The starting design is a 66-residue minibinder whose two helices, joined by a short loop, lie against a largely helical face of its target, a bAvd-like domain-containing protein from Desulfovibrionaceae. All structures and binding effects described here are computed, not measured.

Starting design: SEIERRIEEQEARIDAIDDKRVEVLRKMLEEGGVTEETGEEFLSLFAEFRAAMAELARLREELARQ

Target: MTESVEGGLILQQKWEDLSVYLFSCVLRDMPKNDRFTLGADIRATVWEVEAALVQLSLRAGNRWVLLNTVDVKAKVLLAMIRLGIRVGAIPEKRYEPIAARLVEIGKIVGGLKKTGGERPRR

In silico complex, binder last:
Amino acid sequence: MTESVEGGLILQQKWEDLSVYLFSCVLRDMPKNDRFTLGADIRATVWEVEAALVQLSLRAGNRWVLLNTVDVKAKVLLAMIRLGIRVGAIPEKRYEPIAARLVEIGKIVGGLKKTGGERPRR
Amino acid sequence: SEIERRIEEQEARIDAIDDKRVEVLRKMLEEGGVTEETGEEFLSLFAEFRAAMAELARLREELARQ
């Protein structure tokens, strides 16, 4: 198994662990008015990353672009969590478990970007 | 209202799609990776999710104009 294929699978597994936490501990408990507004945006971000990771596994698209999508969307997700906490839709205690998982994911993405390909020319 | 009923239908549809997503992701983990079959199944569900989200957004705009 090449490093890039193995790294992509590990990344997908870590993202799924985060997804399970988000769906079971954050989205399920959101007030109904938030579940399909802020919660919908969070769901869409999770889906977009998972789609990018599936495409990465299938080698369908540019590897660097797909990895960068994961990196960018992970940052967007954390910003949404902060907003949810600020507006009272998400308990503050959920921040640390999410942030810790996203830090780990970011390290994996960074490692894969360094070993897996070049940034496409603009 | 009819618009509110349709909104509830799309919300339920989205929840059902999420359940199917979890099932497909479980298959990928149990199989130790993404196959052509499970990858296509997942991307088809993603397309369905995007359609449901677009319809939900349209219905909410319609409700806001009433």

The binder's second helix lays Phe42, Leu45, Phe46 and Phe49 around target Trp47. Its first helix supplies polar contacts: Asp15 and Asp18 form salt bridges with target Arg43, Asp18 hydrogen-bonds to target Trp47, and Arg21 pairs with target Glu50. At one end of the site, binder Glu11, Ile14, Leu56 and Arg60 gather around Phe36 in a target loop. At the other, binder Val34 rests against target Ser57 and Leu58. Each trial edits the current lead, initially the starting design.

In trial 1, p.Ile14Val + p.Met53Trp is expected to weaken the complex greatly. In the current lead, binder Ile14 touches target Phe36 and Arg43, and binder Met53 covers target Ala40. The variant cannot be placed reliably on the target. Valine shortens one side chain and tryptophan may crowd the other site, but their effects cannot be separated.

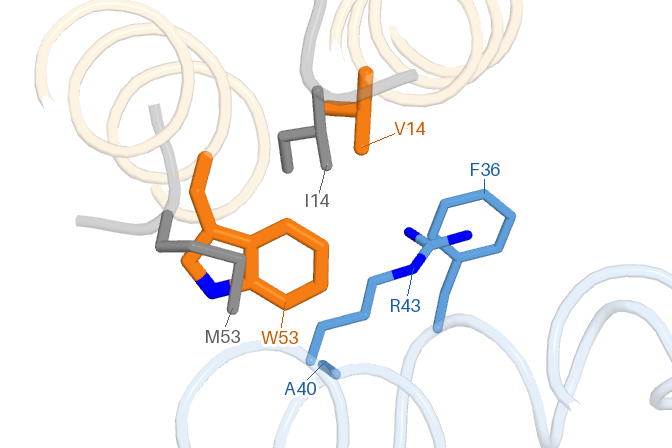
Binder edits p.Ile14Val + p.Met53Trp beside target Phe36, Ala40 and Arg43, with old side chains gray, new ones orange and target residues blue. Here and below, any dashes link polar atoms that lie close in one sampled model; the discussion ignores those that don't recur across predictions.

On the prediction for trial 2, p.Phe49Tyr + p.Met53Leu would make binding weaker. Binder Phe49 normally lies against target Arg43, Ala44 and Trp47, with binder Met53 over target Ala40. A hydroxyl may be costly to bury here, or branched leucine may fit less well than flexible methionine, but no dependable structure is available to decide.

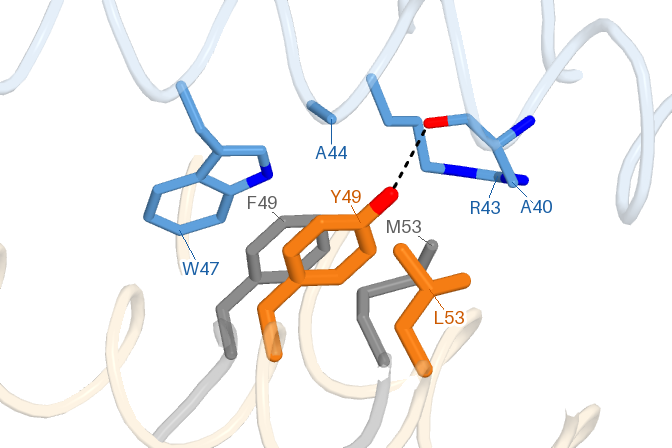
Binder edits p.Phe49Tyr + p.Met53Leu with target Ala40, Arg43, Ala44 and Trp47.

Under p.Met53Phe + p.Arg60Glu, in trial 3, predicted affinity moves downward. The binding mode becomes uncertain. Phenylalanine puts a rigid ring where methionine met target Ala40, and a glutamate side chain cannot donate a hydrogen bond to the backbone of target Phe36 as arginine can. Either change could contribute.

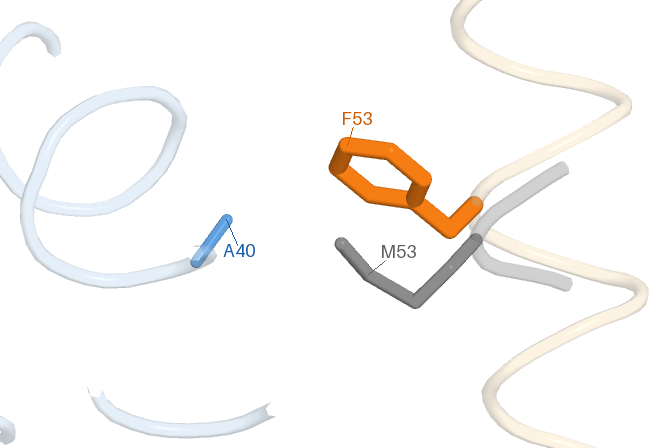
Binder edit p.Met53Phe beside target Ala40.

With p.Glu11Lys, in trial 4, the modelled binder appears to bind more tightly, and it becomes the current lead. Both glutamate and lysine lean on target Phe36 from the first helix, so the contacts do not explain the gain. The charge reverses, but no new salt bridge appears.

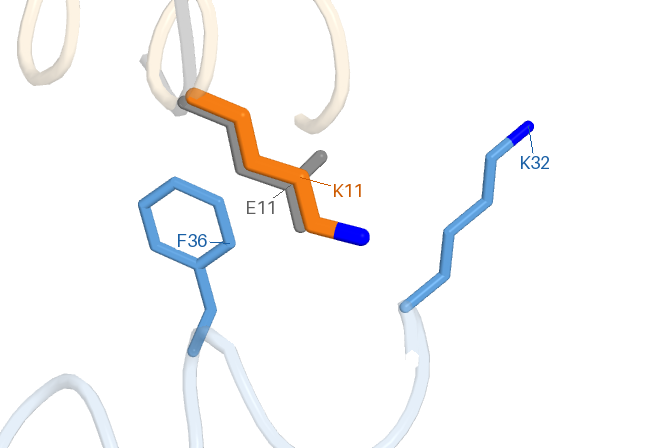
Binder edit p.Glu11Lys with target Lys32 and Phe36.

In trial 5, p.Arg26Tyr is expected to weaken the complex severely. Binder Arg26, in the first helix, has no lasting contact with the target, yet exchanging its charge for an aromatic ring leaves the binder without a reliable placement. No lost contact of Arg26 accounts for this.

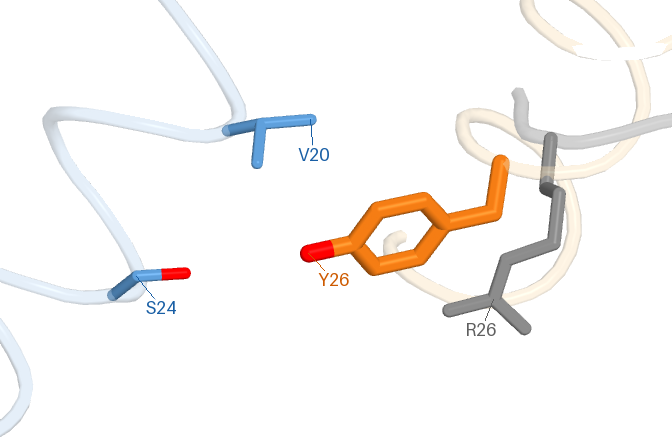
Binder edit p.Arg26Tyr with target Val20 and Ser24.

On the prediction for trial 6, p.Leu25Ile + p.Phe46Tyr would make binding stronger, and both edits are carried forward. Binder Ile25 touches target Glu16 as leucine did, and binder Leu29 now reaches that residue too. Binder Tyr46 stays against target Trp47 and Ala51, although in this model it loses target Glu48. Packing may adjust favorably around the retained ring, but neither edit can be credited alone.

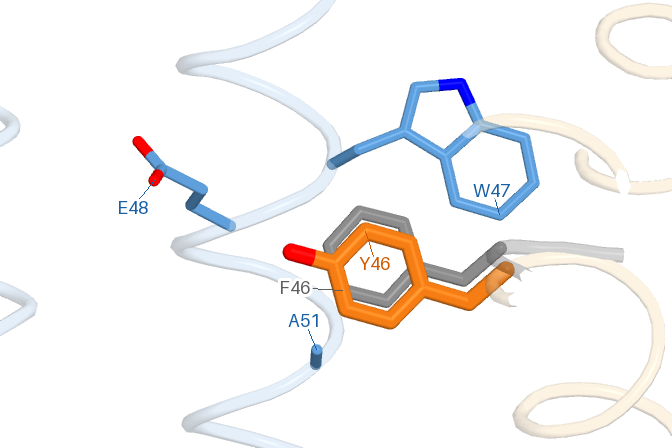
Binder edit p.Phe46Tyr with target Trp47, Glu48 and Ala51.

Under p.Thr35Tyr + p.Gly39Tyr + p.Tyr46Leu, in trial 7, computed affinity falls steeply. In the current lead, binder Thr35 in the loop and Gly39 in the second helix only graze the region around target Leu58. The edits add bulk there while removing the ring that faces target Trp47 and Ala51. Crowding and lost aromatic packing are both plausible, although the variant yields no trustworthy complex.

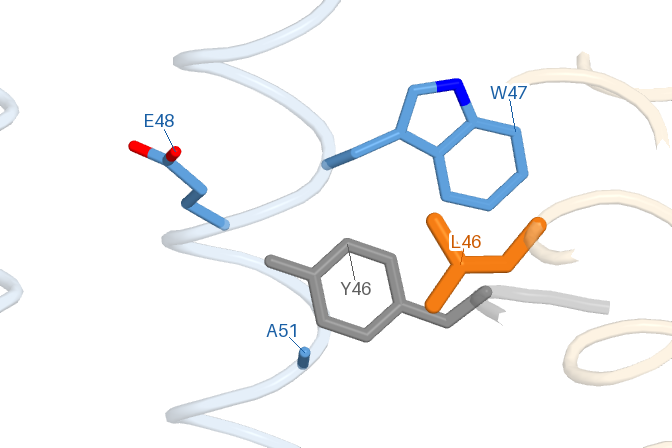
Binder edit p.Tyr46Leu with target Trp47, Glu48 and Ala51.

With p.Lys11Glu + p.Asp18Leu + p.Arg21Leu, in trial 8, the binder is predicted to bind far less tightly. Its position on the target is unresolved. Leucine cannot reproduce the polar bonds of binder Asp18 to target Arg43 and Trp47, or the salt bridges that binder Arg21 by now makes with target Glu16 and Glu50. The edit from trial 4 is also reversed, so the loss cannot be assigned to one position.

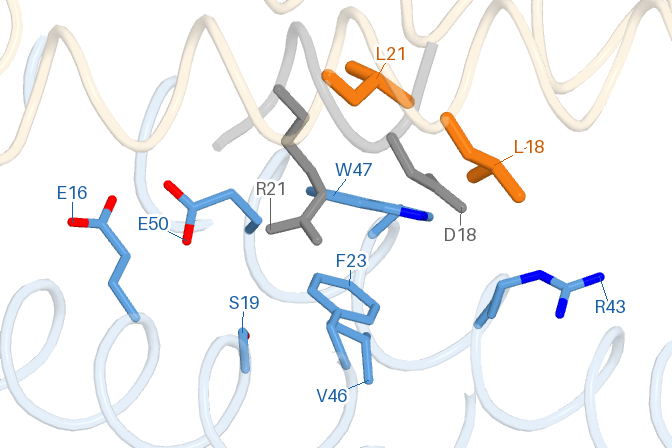
Binder edits p.Asp18Leu + p.Arg21Leu among target residues including Glu16, Phe23, Arg43, Trp47 and Glu50.

In trial 9, p.Gly32Tyr + p.Tyr46Phe is expected to weaken the complex substantially. Binder Tyr32 only brushes target Leu9, as glycine did, while binder Phe46 keeps target Trp47 and Ala51 and regains target Glu48. These contacts do not explain the loss. The binder loop may need glycine's backbone freedom, or the hydroxyl at position 46 may matter.

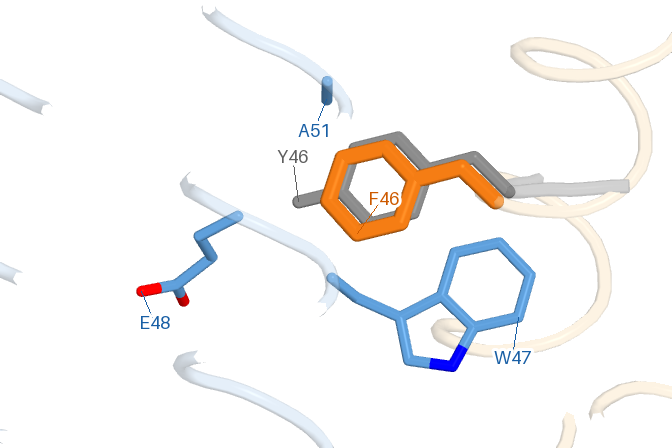
Binder edit p.Tyr46Phe with target Trp47, Glu48 and Ala51.

On the prediction for trial 10, p.Asp15Glu + p.Asp18Glu + p.Arg60Lys would make binding much weaker. Every charge is preserved, yet neither acid now pairs with target Arg43, which also loses contact with binder Ile14. Binder Glu15 lies against target Phe36 instead, while binder Glu18 still touches target Phe23 and hydrogen-bonds to target Trp47. Binder Lys60 keeps the backbone hydrogen bond to target Phe36 but loses the packing. The longer acids probably misplace their carboxylates, although the lysine may share responsibility.

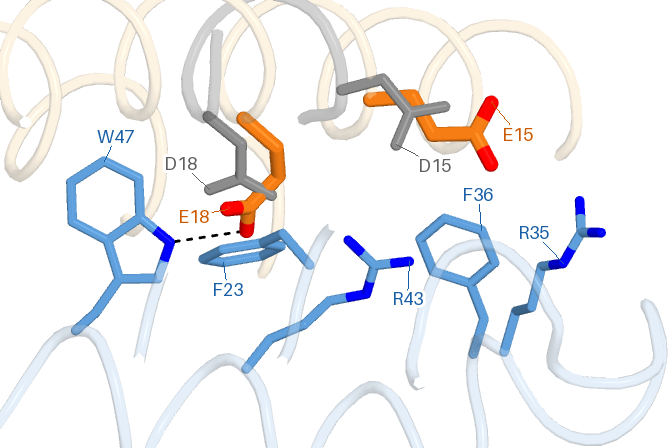
Binder edits p.Asp15Glu + p.Asp18Glu with target Phe23, Arg35, Phe36, Arg43 and Trp47.

Under p.Ile25Met + p.Met28Phe, in trial 11, predicted affinity moves upward, and the variant becomes the current lead. Binder Met25 retains target Glu16 and also reaches target Glu50, while binder Phe28 takes over the contact with target Val54. The ring may cover that nonpolar side chain more fully, but the two first-helix edits are not separated.

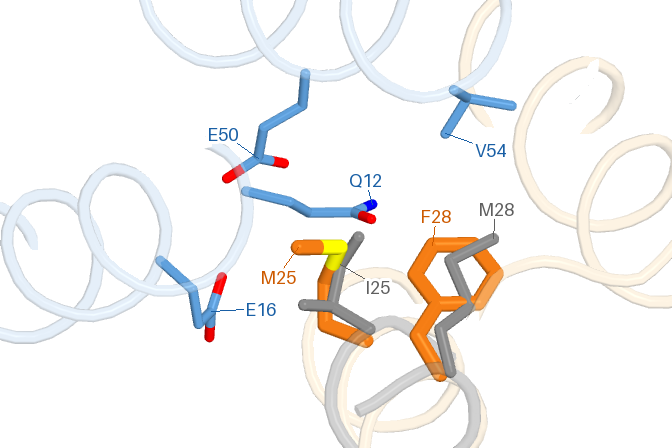
Binder edits p.Ile25Met + p.Met28Phe with target Gln12, Glu16, Glu50 and Val54.

With p.Lys11Arg, in trial 12, the modelled binder appears to bind much less tightly. Arginine still rests on target Phe36, but it brings its positive charge close to target Lys32. Lysine carries the same charge without that close approach, which suggests repulsion arising from arginine's longer reach.

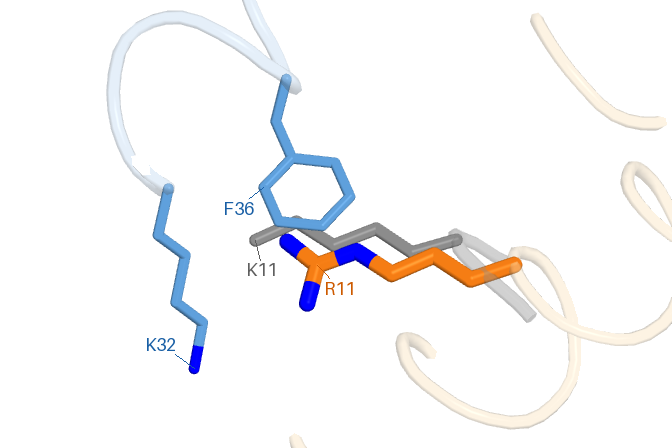
Binder edit p.Lys11Arg with target Lys32 and Phe36.

In trial 13, p.Leu56Met + p.Arg60Glu is expected to weaken the complex greatly. Near the end of the second helix, binder Met56 preserves leucine's contact with target Phe36, whereas binder Glu60 loses both the packing and the backbone hydrogen bond to that residue. Loss of arginine is the likelier cause and fits trial 3, though neither trial isolates it.

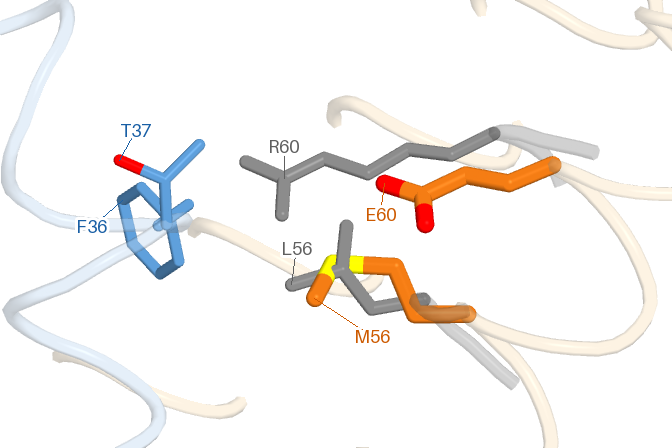
Binder edits p.Leu56Met + p.Arg60Glu with target Phe36 and Thr37.

On the prediction for trial 14, p.Met25Val would make binding stronger, and the edit is retained. Valine touches target Glu16 and Glu50 just as methionine did. Nearby, binder Arg21 loses its contacts with target Phe23 and Glu50, including the salt bridge to the latter. A compact side chain may supply similar packing with less flexibility to give up on binding, but the contacts alone do not explain the gain.

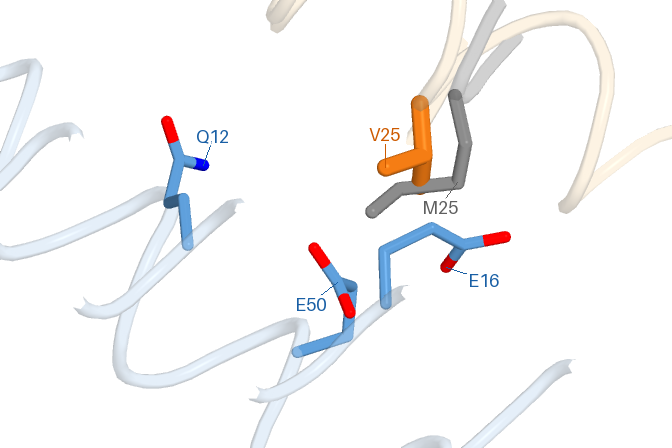
Binder edit p.Met25Val with target Gln12, Glu16 and Glu50.

Under p.Arg26Tyr, repeated on the current lead in trial 15, computed affinity moves downward. Neither side chain engages the target steadily, but other contacts shift. Binder Arg21 trades its salt bridge with target Glu16 for contact with target Phe23, binder Val25 loses target Glu50, and binder Leu29 loses target Gln13, while binder Leu43 gains target Ala51 and Val54. Together with trial 5, this suggests an indirect effect on how the helices sit.

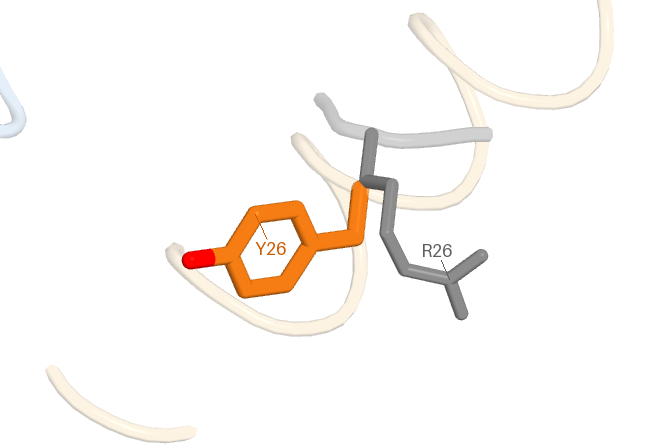
Binder edit p.Arg26Tyr, with no target residue near enough to be drawn.

With p.Val25Leu + p.Tyr46Phe, in trial 16, the binder is predicted to bind far less tightly. Both edits restore starting residues. Binder Leu25 keeps target Glu16 but loses target Glu50, and binder Phe46 adds target Glu48 to its neighbors. Binder Arg21, Leu29 and Leu43 change contacts as in trial 15. Removal of the hydroxyl again accompanies a large loss, as in trial 9, but again alongside another edit.

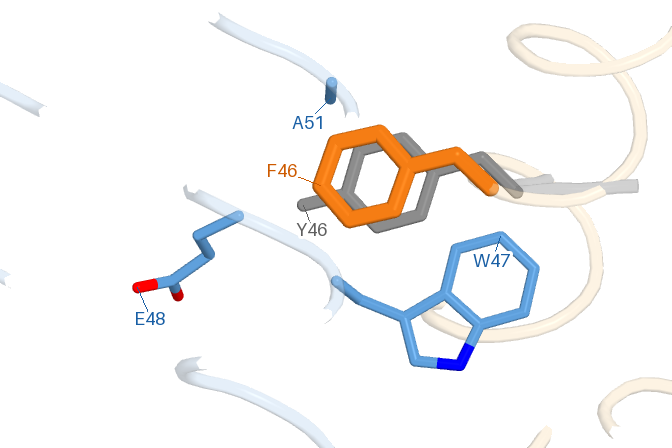
Binder edit p.Tyr46Phe beside target Trp47, Glu48 and Ala51.

In trial 17, p.Arg13Tyr + p.Arg21Met + p.Thr35Ser is expected to strengthen the complex, and all three edits are kept. Binder Met21 gives up the salt bridge to target Glu16 but remains against target Trp47. Binder Val22 now meets target Phe23 and Trp47, and binder Asp15 touches target Phe36, while binder Ile17 and Leu45 withdraw from target Trp47. Binder position 13 still has no steady partner, and position 35 still only skims target Leu58. Methionine may suit the aromatic surface at position 21, although its contribution is not isolated.

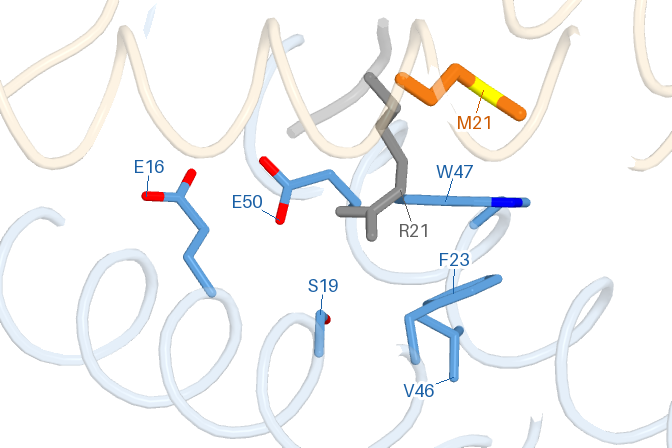
Binder edit p.Arg21Met among target residues including Glu16, Phe23, Trp47 and Glu50.

The design from trial 17 is the best overall and is predicted to bind far more strongly than the starting design, with a confidently modelled interface. It carries p.Glu11Lys + p.Arg13Tyr + p.Arg21Met + p.Leu25Val + p.Met28Phe + p.Thr35Ser + p.Phe46Tyr.

Final design: SEIERRIEEQKAYIDAIDDKMVEVVRKFLEEGGVSEETGEEFLSLYAEFRAAMAELARLREELARQ

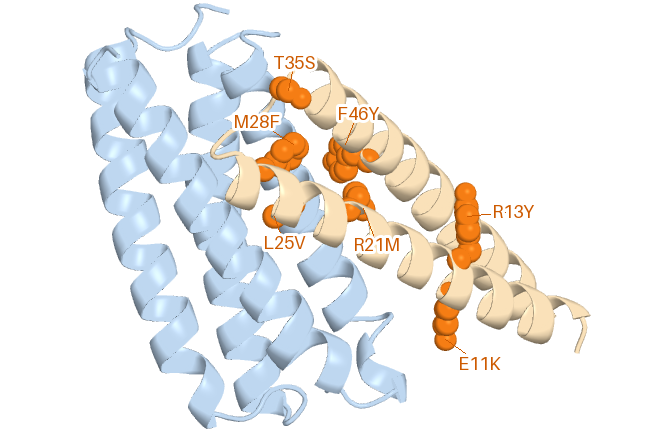
The whole final complex, with the target pale blue, the binder pale orange and side chains that differ from the start shown as orange spheres.

The predictions favor a binder that covers target Trp47 and the adjoining Ala44, Ala51 and Val54 with aromatic and nonpolar side chains. Here these include binder Phe28, Phe42, Leu43, Tyr46 and Phe49, supported by Met21 and Val22. Compact valine is favored over methionine at binder position 25, and the salt bridges from position 21 appear dispensable. Target Arg43 is best served by short acids at binder positions 15 and 18, the latter also hydrogen-bonding to target Trp47. Around target Phe36, the favored binder residues are Lys11, nonpolar Ile14 and Leu56, and Arg60, which provides both packing and a backbone hydrogen bond.

Single edits argue against arginine or glutamate at binder position 11, and against tyrosine in place of binder Arg26, even though that residue has no steady target contact. With less certainty, because the edits come in combination, the predictions also disfavor lengthening the binder's interface aspartates, placing an acid at position 60, replacing its Met53 or Tyr46, and introducing bulky rings in or beside its loop.